# Fitting a minibinder to a streptococcal monooxygenase

A leucine sits at the heart of this site on the antibiotic biosynthesis monooxygenase from Streptococcus, sharing its helix with oily phenylalanines and charged side chains. Here we compare variants of a 63-residue minibinder against that mixed surface. All structures and binding effects are computed, not measured, and may be mistaken.

Target sequence: MNPEKQAPIMRLFELEPIPSTMERFQKIGKENLLQSINHEEGTLVMASCHYDNPEQQVVFEVYKDEASYREHIQSDHFKTFLDYASDGLKSSRVIILQAELLFEKAERKIFENASTLAIHLAKISLAPENAASFKAILNEEMATSIAKESGVLALFCGRSLEDLSQWYFFEVYQNQEAYQQHIESAHFKKYVQDSADIVLNKEIVTLTGHILVSQGKAQYLS

Starting binder: SRRRREENRVYYEVLKEVFFSPSPNLNAEERSFLARTLRELLAAFGAAEGRREFLEIYRREFG

Predicted complex (target, then binder):
Amino acid sequence: MNPEKQAPIMRLFELEPIPSTMERFQKIGKENLLQSINHEEGTLVMASCHYDNPEQQVVFEVYKDEASYREHIQSDHFKTFLDYASDGLKSSRVIILQAELLFEKAERKIFENASTLAIHLAKISLAPENAASFKAILNEEMATSIAKESGVLALFCGRSLEDLSQWYFFEVYQNQEAYQQHIESAHFKKYVQDSADIVLNKEIVTLTGHILVSQGKAQYLS
Amino acid sequence: SRRRREENRVYYEVLKEVFFSPSPNLNAEERSFLARTLRELLAAFGAAEGRREFLEIYRREFG
């Protein structure tokens, strides 16, 4: 019998630095991510990326549990980021995600320059009553991808707490070639076919990675 | 001091929730105002009451 397990804490931030503060954002943000992964065992994944417009920043975070999240927000490096955010951010928004499936390669990952990775943010809508069916289809596809494709580094997904019909995917590939091989795989095509009748809408955007760090320990099935 | 450390802990906990909630979408001037207001209320009323006074103002002005 496993002890009671808490769901991972999963957050997606959309941040817009005031342009004149962008270098401060990048410096303070880099320190926050590096100090977090180096000193906080329960901070499992942190990535700083941006949309096509570099002023539109995306930060993705996964924590093992509530206690780990609390440890992070009490850290000096997070407090330094909050001090910057008080007058450096033009806007900020958080998408609070209910973690559903987390898969990644087991090795620790430190990409202080993540621009060579292929990073995708996907938004998929489905009726909430189809969540269990969708999850089963995803579990098979994600497990196969991580096991069989050396270039698939991480596949993370969760549902918006504000709208349980909205699934968010944060996907990390070694490079663009790895992504192309992934979408041409039999297991990816099977996923597309098996989910076709329950997926209502799909939007995929490419993110430019700045920094990505991971303990290599994010593994979860809700 | 213990009081100062507790006020500082509450400051950052509340600031995080306010700055990174799903709504409202605050601009820089609003964030700066809220950070200053929170600091002042914590200093005047202590951690527990300062937090409560701040959240009431926040809800009224931005809720």
């Amino acid at each position: 019998m496993n002890p009671e397990k808490q769901a991972p804490i999963m957050r997606l931030f959309e941040l817009e630095p005031i342009p004149s503060t962008m270098e401060r954002f990048q410096k303070i943000g880099k320190e926050n991510l590096l100090q977090s992964i180096n000193h906080e065992e329960g901070t499992l994944v942190m990535a700083s990326c941006h949309y096509d417009n570099p002023e539109q920043q995306v930060v993705f975070e996964v924590y093992k549990d509530e206690a780990s999240y609390r440890e992070h927000i009490q850290s000096d490096h997070f407090k330094t980021f909050l001090d910057y955010a008080s007058d450096g951010l033009k806007s900020s928004r958080v998408i609070i995600l209910q973690a559903e499936l987390l898969f990644e390669k087991a090795e620790r990952k430190i990409f202080e320059n993540a621009s060579t990775l292929a990073i995708h943010l996907a938004k998929i809508s489905l009726a909430p009553e189809n969540a269990a069916s969708f999850k089963a289809i995803l579990n098979e596809e994600m497990a196969t991808s991580i096991a069989k494709e050396s270039g698939v580094l991480a596949l993370f997904c969760g549902r918006s707490l504000e709208d349980l019909s909205q699934w968010y995917f944060f996907e990390v590939y070694q490079n663009q070639e790895a992504y192309q091989q992934h979408i041409e795989s039999a297991h990816f095509k099977k996923y597309v076919q098996d989910s076709a009748d329950i997926v209502l809408n799909k939007e995929i955007v490419t993110l430019t990675g700045h920094i990505l760090v991971s303990q290599g320990k994010a593994q979860y099935l809700s | 001091s213990r009081r100062r450390r507790e006020e500082n802990r509450v400051y950052y906990e509340v600031l995080k929730e306010v700055f990174f909630s799903p709504s409202p979408n605050l601009n820089a001037e609003e964030r700066s105002f809220l950070a200053r207001t929170l600091r002042e209320l914590l200093a005047a009323f202590g951690a527990a009451e300062g937090r409560r006074e701040f959240l009431e103002i926040y809800r009224r002005e931005f809720g």

The binder's first helix lays Tyr12, Lys16 and Phe20 around that leucine, the target's Leu82. A loop and a second helix cover the neighboring surface. Each design mutates the parent sequence, meaning the best one so far, and only improvements carry forward.

## Design 1: Y12E, A28V, R31L

Do Y12E, A28V and R31L reduce the binder's affinity?

Result: Yes, predicted affinity decreases. In the parent sequence, Tyr12 rests against the target's Lys79, Leu82 and Asp83, while Arg31 hydrogen-bonds to the target backbone at Ala85 and Leu89. Binder Ala28 only grazes the surface. The variant cannot be placed reliably, and no single mutation can be blamed.

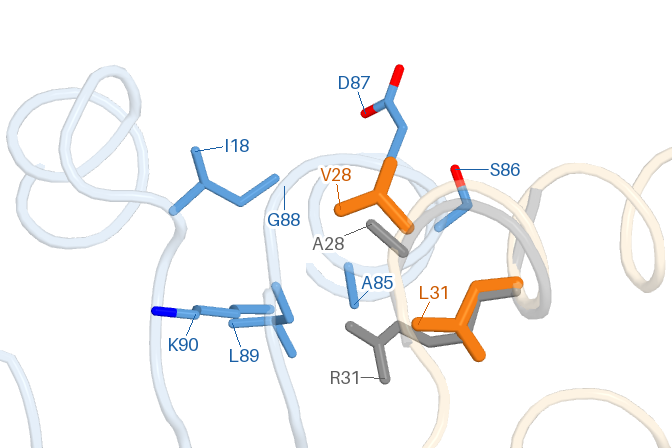
R31L and A28V overlaid on the parent pose near target Ala85 and Leu89, with old side chains gray, new ones orange and target residues blue. Here and below, any dashes link polar atoms that lie close in one sampled model; some don't hold up in repeat predictions, and the text doesn't count them.

## Design 2: Y12D

Does Y12D make a better or a worse binder?

Result: A worse one, by prediction, with no dependable binding position. Aspartate probably cannot replace the ring's packing or its hydrogen bond to target Asp83, and the two acids may repel.

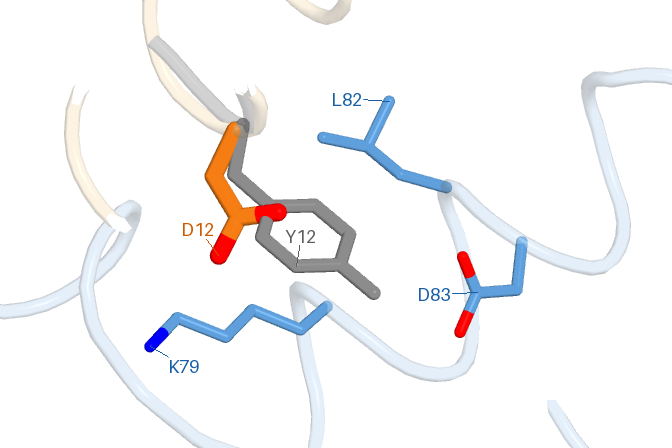
Y12D overlaid on the parent pose beside target Lys79, Leu82 and Asp83.

## Design 3: Y12R, F19Y, P22H

Would Y12R, F19Y and P22H change how tightly the binder holds?

Result: Yes, it is expected to bind more weakly. Besides Tyr12, these replace binder Phe19, which lies against target Ala85 and Ser86, and the loop's Pro22, which covers target Val94 and Ile96. Added polarity may spoil that packing, but there is no trustworthy pose to check.

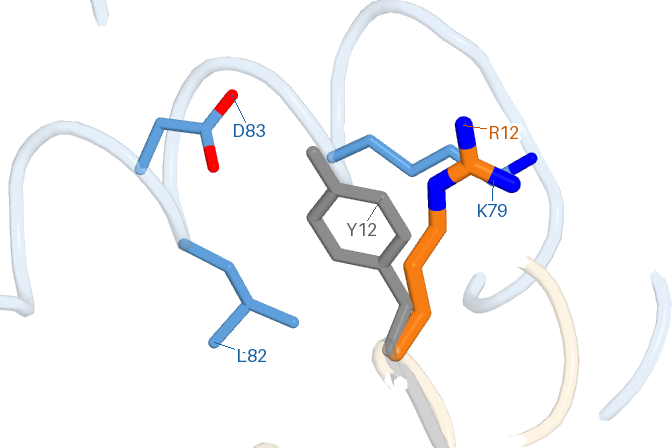
Y12R overlaid on the parent pose beside target Lys79, Leu82 and Asp83.

## Design 4: K16F

Does K16F lower affinity?

Result: No, predicted affinity rises sharply, and this becomes the parent sequence. Lysine hydrogen-bonds to target Tyr69 and leans on Tyr69, Phe78 and Leu82. Phenylalanine gives up that bond and packs against Tyr69, Ile73 and Phe78. This largely hydrophobic patch seems to prefer a ring to a positive charge.

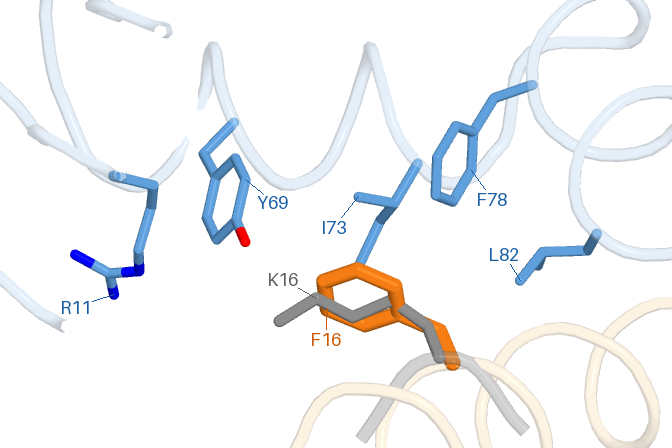
K16F among target Tyr69, Ile73, Phe78 and Leu82.

## Design 5: F20L

Is the binder better or worse with F20L?

Result: Worse, as modelled. Binder Phe20 nestles against target Phe13, Phe81, Leu82 and Ser92. Leucine keeps only Phe13 and adds Phe78. Although the binder's Leu15 now meets target Leu82, the smaller side chain probably underfills the pocket.

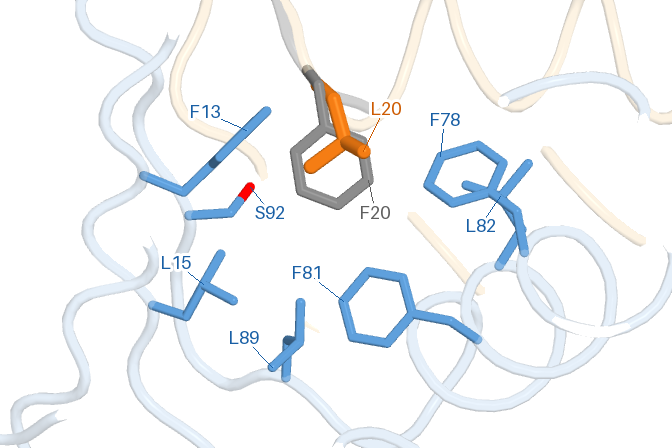
F20L among target Phe13, Phe78, Phe81 and Leu82.

## Design 6: A35R

Would A35R alter binding strength?

Result: Yes, predicted binding weakens. On the binder's second helix, arginine presses against target Ser86, which alanine hardly reaches. Neighboring contacts shift: binder Phe20 trades target Phe81 for Leu15 and Leu89, and binder Phe19 and Arg31 lose target Ala85 and Ser91, respectively. The extra bulk may disturb the fit.

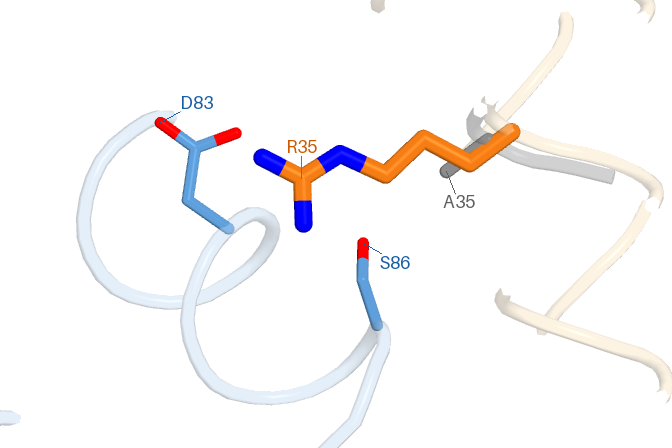
A35R near target Asp83 and Ser86.

## Design 7: P22R, N25A, A28I

Do P22R, N25A and A28I cost affinity?

Result: Yes, computed affinity falls. The binder's loop loses Pro22's packing against target Val94 and Ile96, along with Asn25's hydrogen bond to the backbone of target Ser92. The binder sits differently, its Ile28 meeting target Gln98 and Leu164. Either the lost anchors or the added bulk could be responsible.

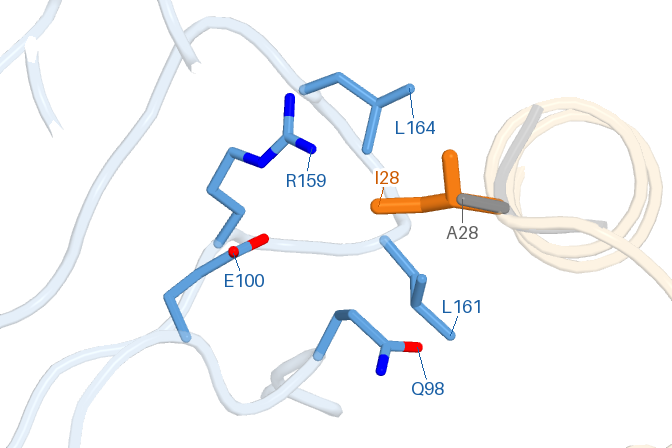
A28I near target Gln98 and Leu164, with the old binder overlaid on the new pose.

## Design 8: Y12S

Does Y12S give a better or a worse binder?

Result: A much worse one, by prediction. Serine only brushes the surface that tyrosine covers and loses the hydrogen bond to target Asp83. Binder Phe20 also slips off target Leu82. A hydroxyl apparently does little here without the ring's reach.

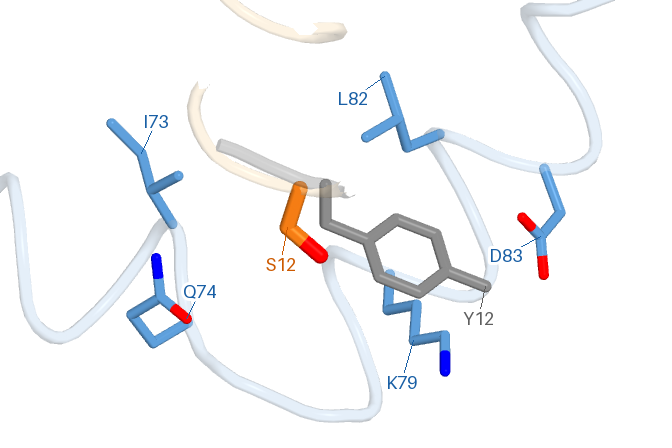
Y12S beside target Lys79, Leu82 and Asp83.

## Design 9: F16R

Would the binder hold any differently with F16R?

Result: Yes, it is predicted to bind more weakly. Arginine still packs against target Ile73 and Phe78 and hydrogen-bonds to Tyr69, but its charge lands near target Arg11. Repulsion is a plausible cause, consistent with lysine's poorer showing here.

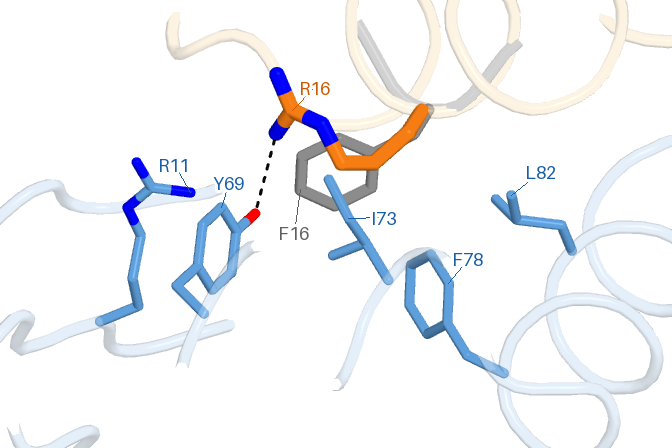
F16R near target Arg11, Tyr69, Ile73 and Phe78.

## Design 10: N8D, F16Y, L26I

Do N8D, F16Y and L26I reduce affinity?

Result: No, predicted affinity increases, and all three enter the parent sequence. On the binder's first helix, Asn8 has no stable partner, whereas Asp8 forms a salt bridge with target Lys79. Binder Tyr16 keeps the ring's contacts, adds target Leu82 and hydrogen-bonds to Tyr69. In the binder's loop, residue 26 stays peripheral and Asn25 loses its hydrogen bond. This design alone cannot divide the credit.

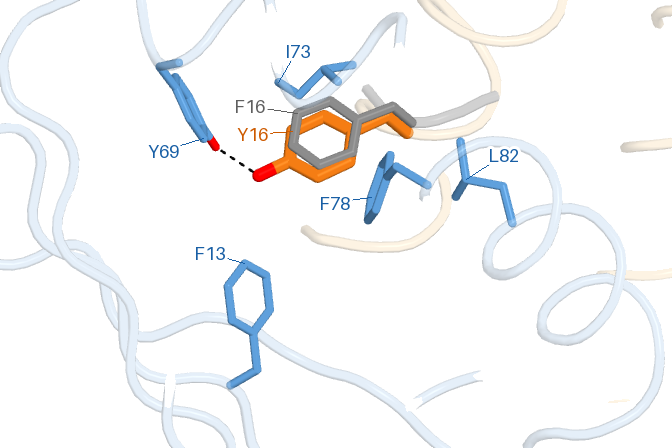
F16Y among target Tyr69, Ile73, Phe78 and Leu82.

## Design 11: I26L

Does I26L improve or worsen the binder?

Result: Neither; predicted binding stays comparable, and the parent sequence keeps Ile26. Both isomers merely skim target Lys90, which may explain the tolerance. Binder Phe20 loses target Leu15 and Leu89 at no evident cost.

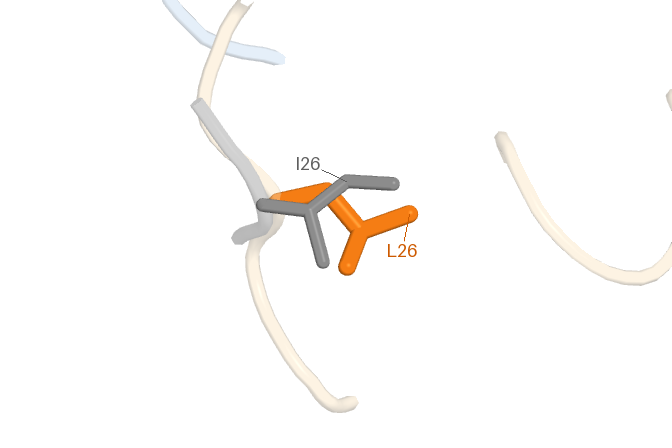
I26L, with no target residue close enough to draw.

## Design 12: Y12R, Y16R, R59L

Would Y12R, Y16R and R59L change binding strength?

Result: Yes, predicted binding is far weaker, and no reliable pose emerges. Both tyrosines normally pack and hydrogen-bond, and arginines could instead bring positive charge near target Lys79 and Arg11. Arg59, on the binder's third helix, has no lasting target contact, though its mutation's effect is not isolated.

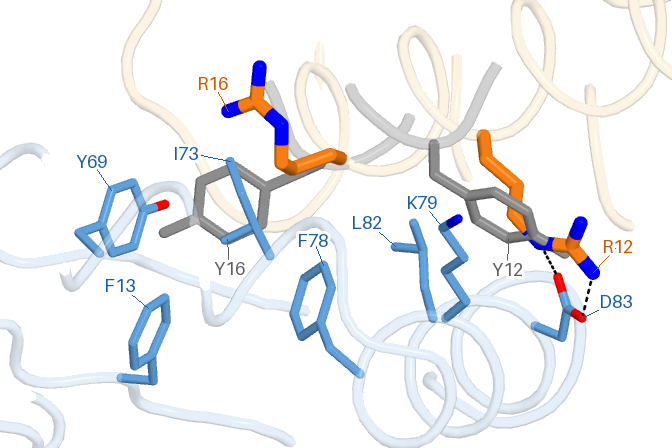
Y16R and Y12R with target Tyr69, Phe78, Lys79 and Asp83.

## Design 13: Y12R, F19L, I26T

Do Y12R, F19L and I26T weaken binding?

Result: Yes, modelled affinity drops. Binder Arg12 exchanges tyrosine's bond to target Asp83 for a salt bridge with Asp76 and backbone hydrogen bonds at Gln74 and Ser75. Binder Leu19 preserves phenylalanine's contacts, while Thr26 has no stable partner. Meanwhile, target Lys79 loses its bridge to binder Asp8 and sits near binder Arg39, a like charge. Those costs may outweigh the new bonds.

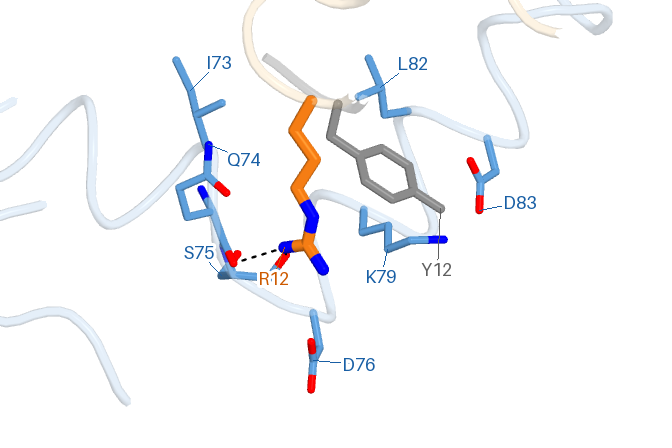
Y12R near target Gln74, Ser75, Asp76 and Lys79.

## Design 14: D8N

Is the binder better or worse with D8N?

Result: Far worse, as computed. Neutral asparagine cannot form the salt bridge to target Lys79, and the binder's placement becomes uncertain. This supports a role for Asp8 in design 10. Earlier designs dock with Asn8, however, so the bridge alone does not explain so large a drop.

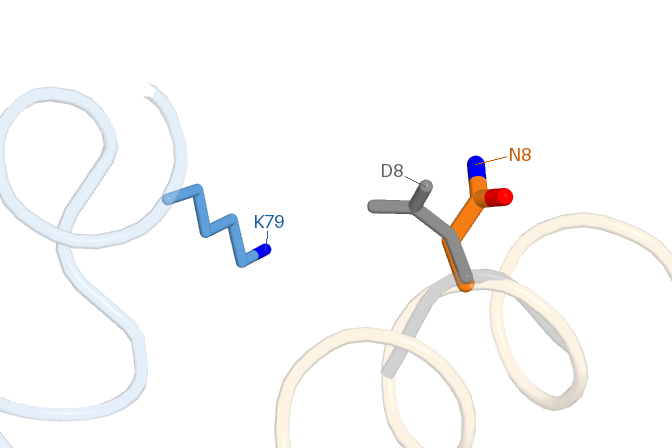
D8N overlaid on the parent pose beside target Lys79.

## Design 15: Y12I

Would Y12I make any difference to binding?

Result: Yes, binding is expected to be much weaker. Isoleucine retains tyrosine's packing against target Lys79 and Leu82 but loses Asp83 entirely. Binder Asp8's salt bridge and some of Phe20's packing also disappear. Hydrophobicity alone seems insufficient here.

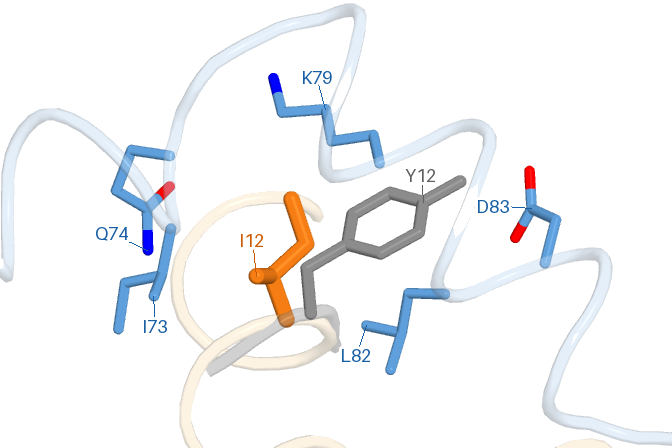
Y12I beside target Lys79, Leu82 and Asp83.

## Design 16: Y12F, Y16F, A28G

Do Y12F, Y16F and A28G lower affinity?

Result: Yes, predicted affinity falls steeply. The rings keep most of their packing, but the hydrogen bonds to target Asp83 and Tyr69 vanish with the hydroxyls. Binder residue 28 still only grazes the target, though glycine may loosen the second helix. Any of these changes could contribute.

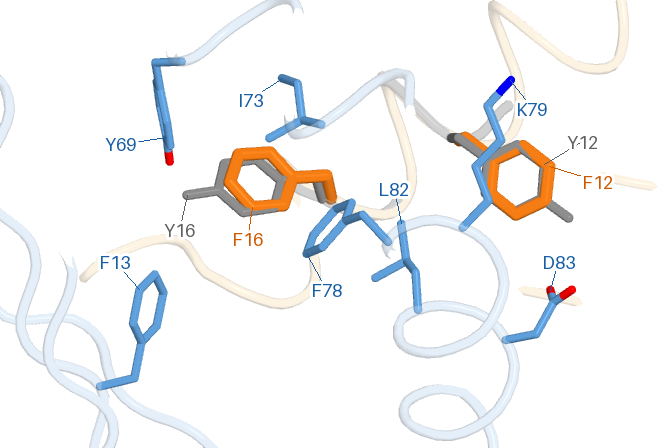
Y16F and Y12F near target Tyr69, Leu82 and Asp83.

## Design 17: S23G, P24S, I26L

Do S23G, P24S and I26L make a better or a worse binder?

Result: A better one, by prediction, and all three are kept. The binder's Gly23 and Ser24 brush target Glu162 and Ser92, respectively, where their predecessors have no stable contact. Such light touches do not explain the gain. Since I26L alone is neutral, the other mutations may help by letting the loop relax.

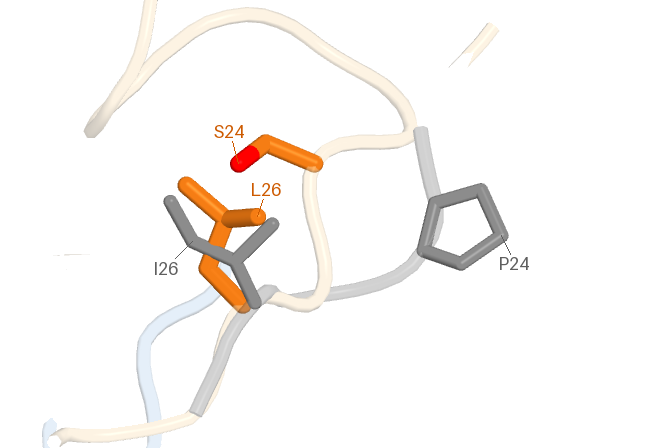
P24S and I26L, with the old binder overlaid on the new pose and no target residue close enough to draw.

## What this target wants

Design 17 is the best overall, predicted to bind far better than the start. It carries N8D, K16Y, S23G and P24S.

Final binder: SRRRREEDRVYYEVLYEVFFSPGSNLNAEERSFLARTLRELLAAFGAAEGRREFLEIYRREFG

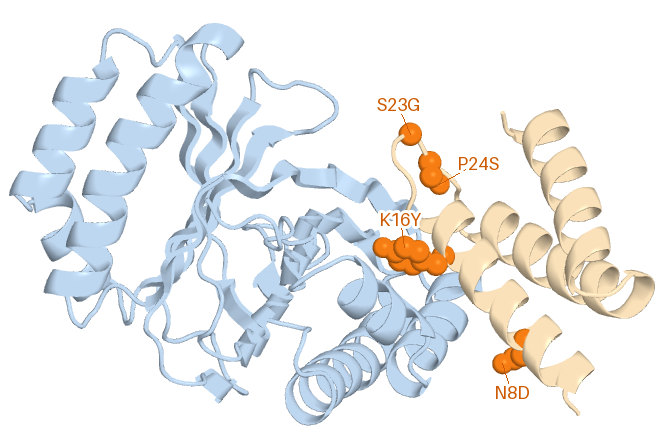
The final complex, with the target pale blue, the binder pale orange and side chains that differ from the start as orange spheres.

The predictions favor an aromatic face on the binder's first helix, gathered around target Leu82. Position 12 does best with tyrosine, which both packs and hydrogen-bonds to target Asp83. Position 16 favors a ring against target Tyr69, Ile73 and Phe78, with tyrosine adding a hydrogen bond. Position 20 prefers phenylalanine to leucine, and position 8 favors aspartate opposite target Lys79.

The best binder also retains Phe19, Pro22, Arg31 and Ser32, which supply packing or backbone hydrogen bonds, though none is tested alone. Its loop appears to suit small, flexible residues at 23 and 24.

The predictions argue against positive charge at binder position 16, small or aliphatic replacements at 12, and arginine at 35. New contacts are a poor bargain when they displace the aromatic packing or the salt bridge beside it.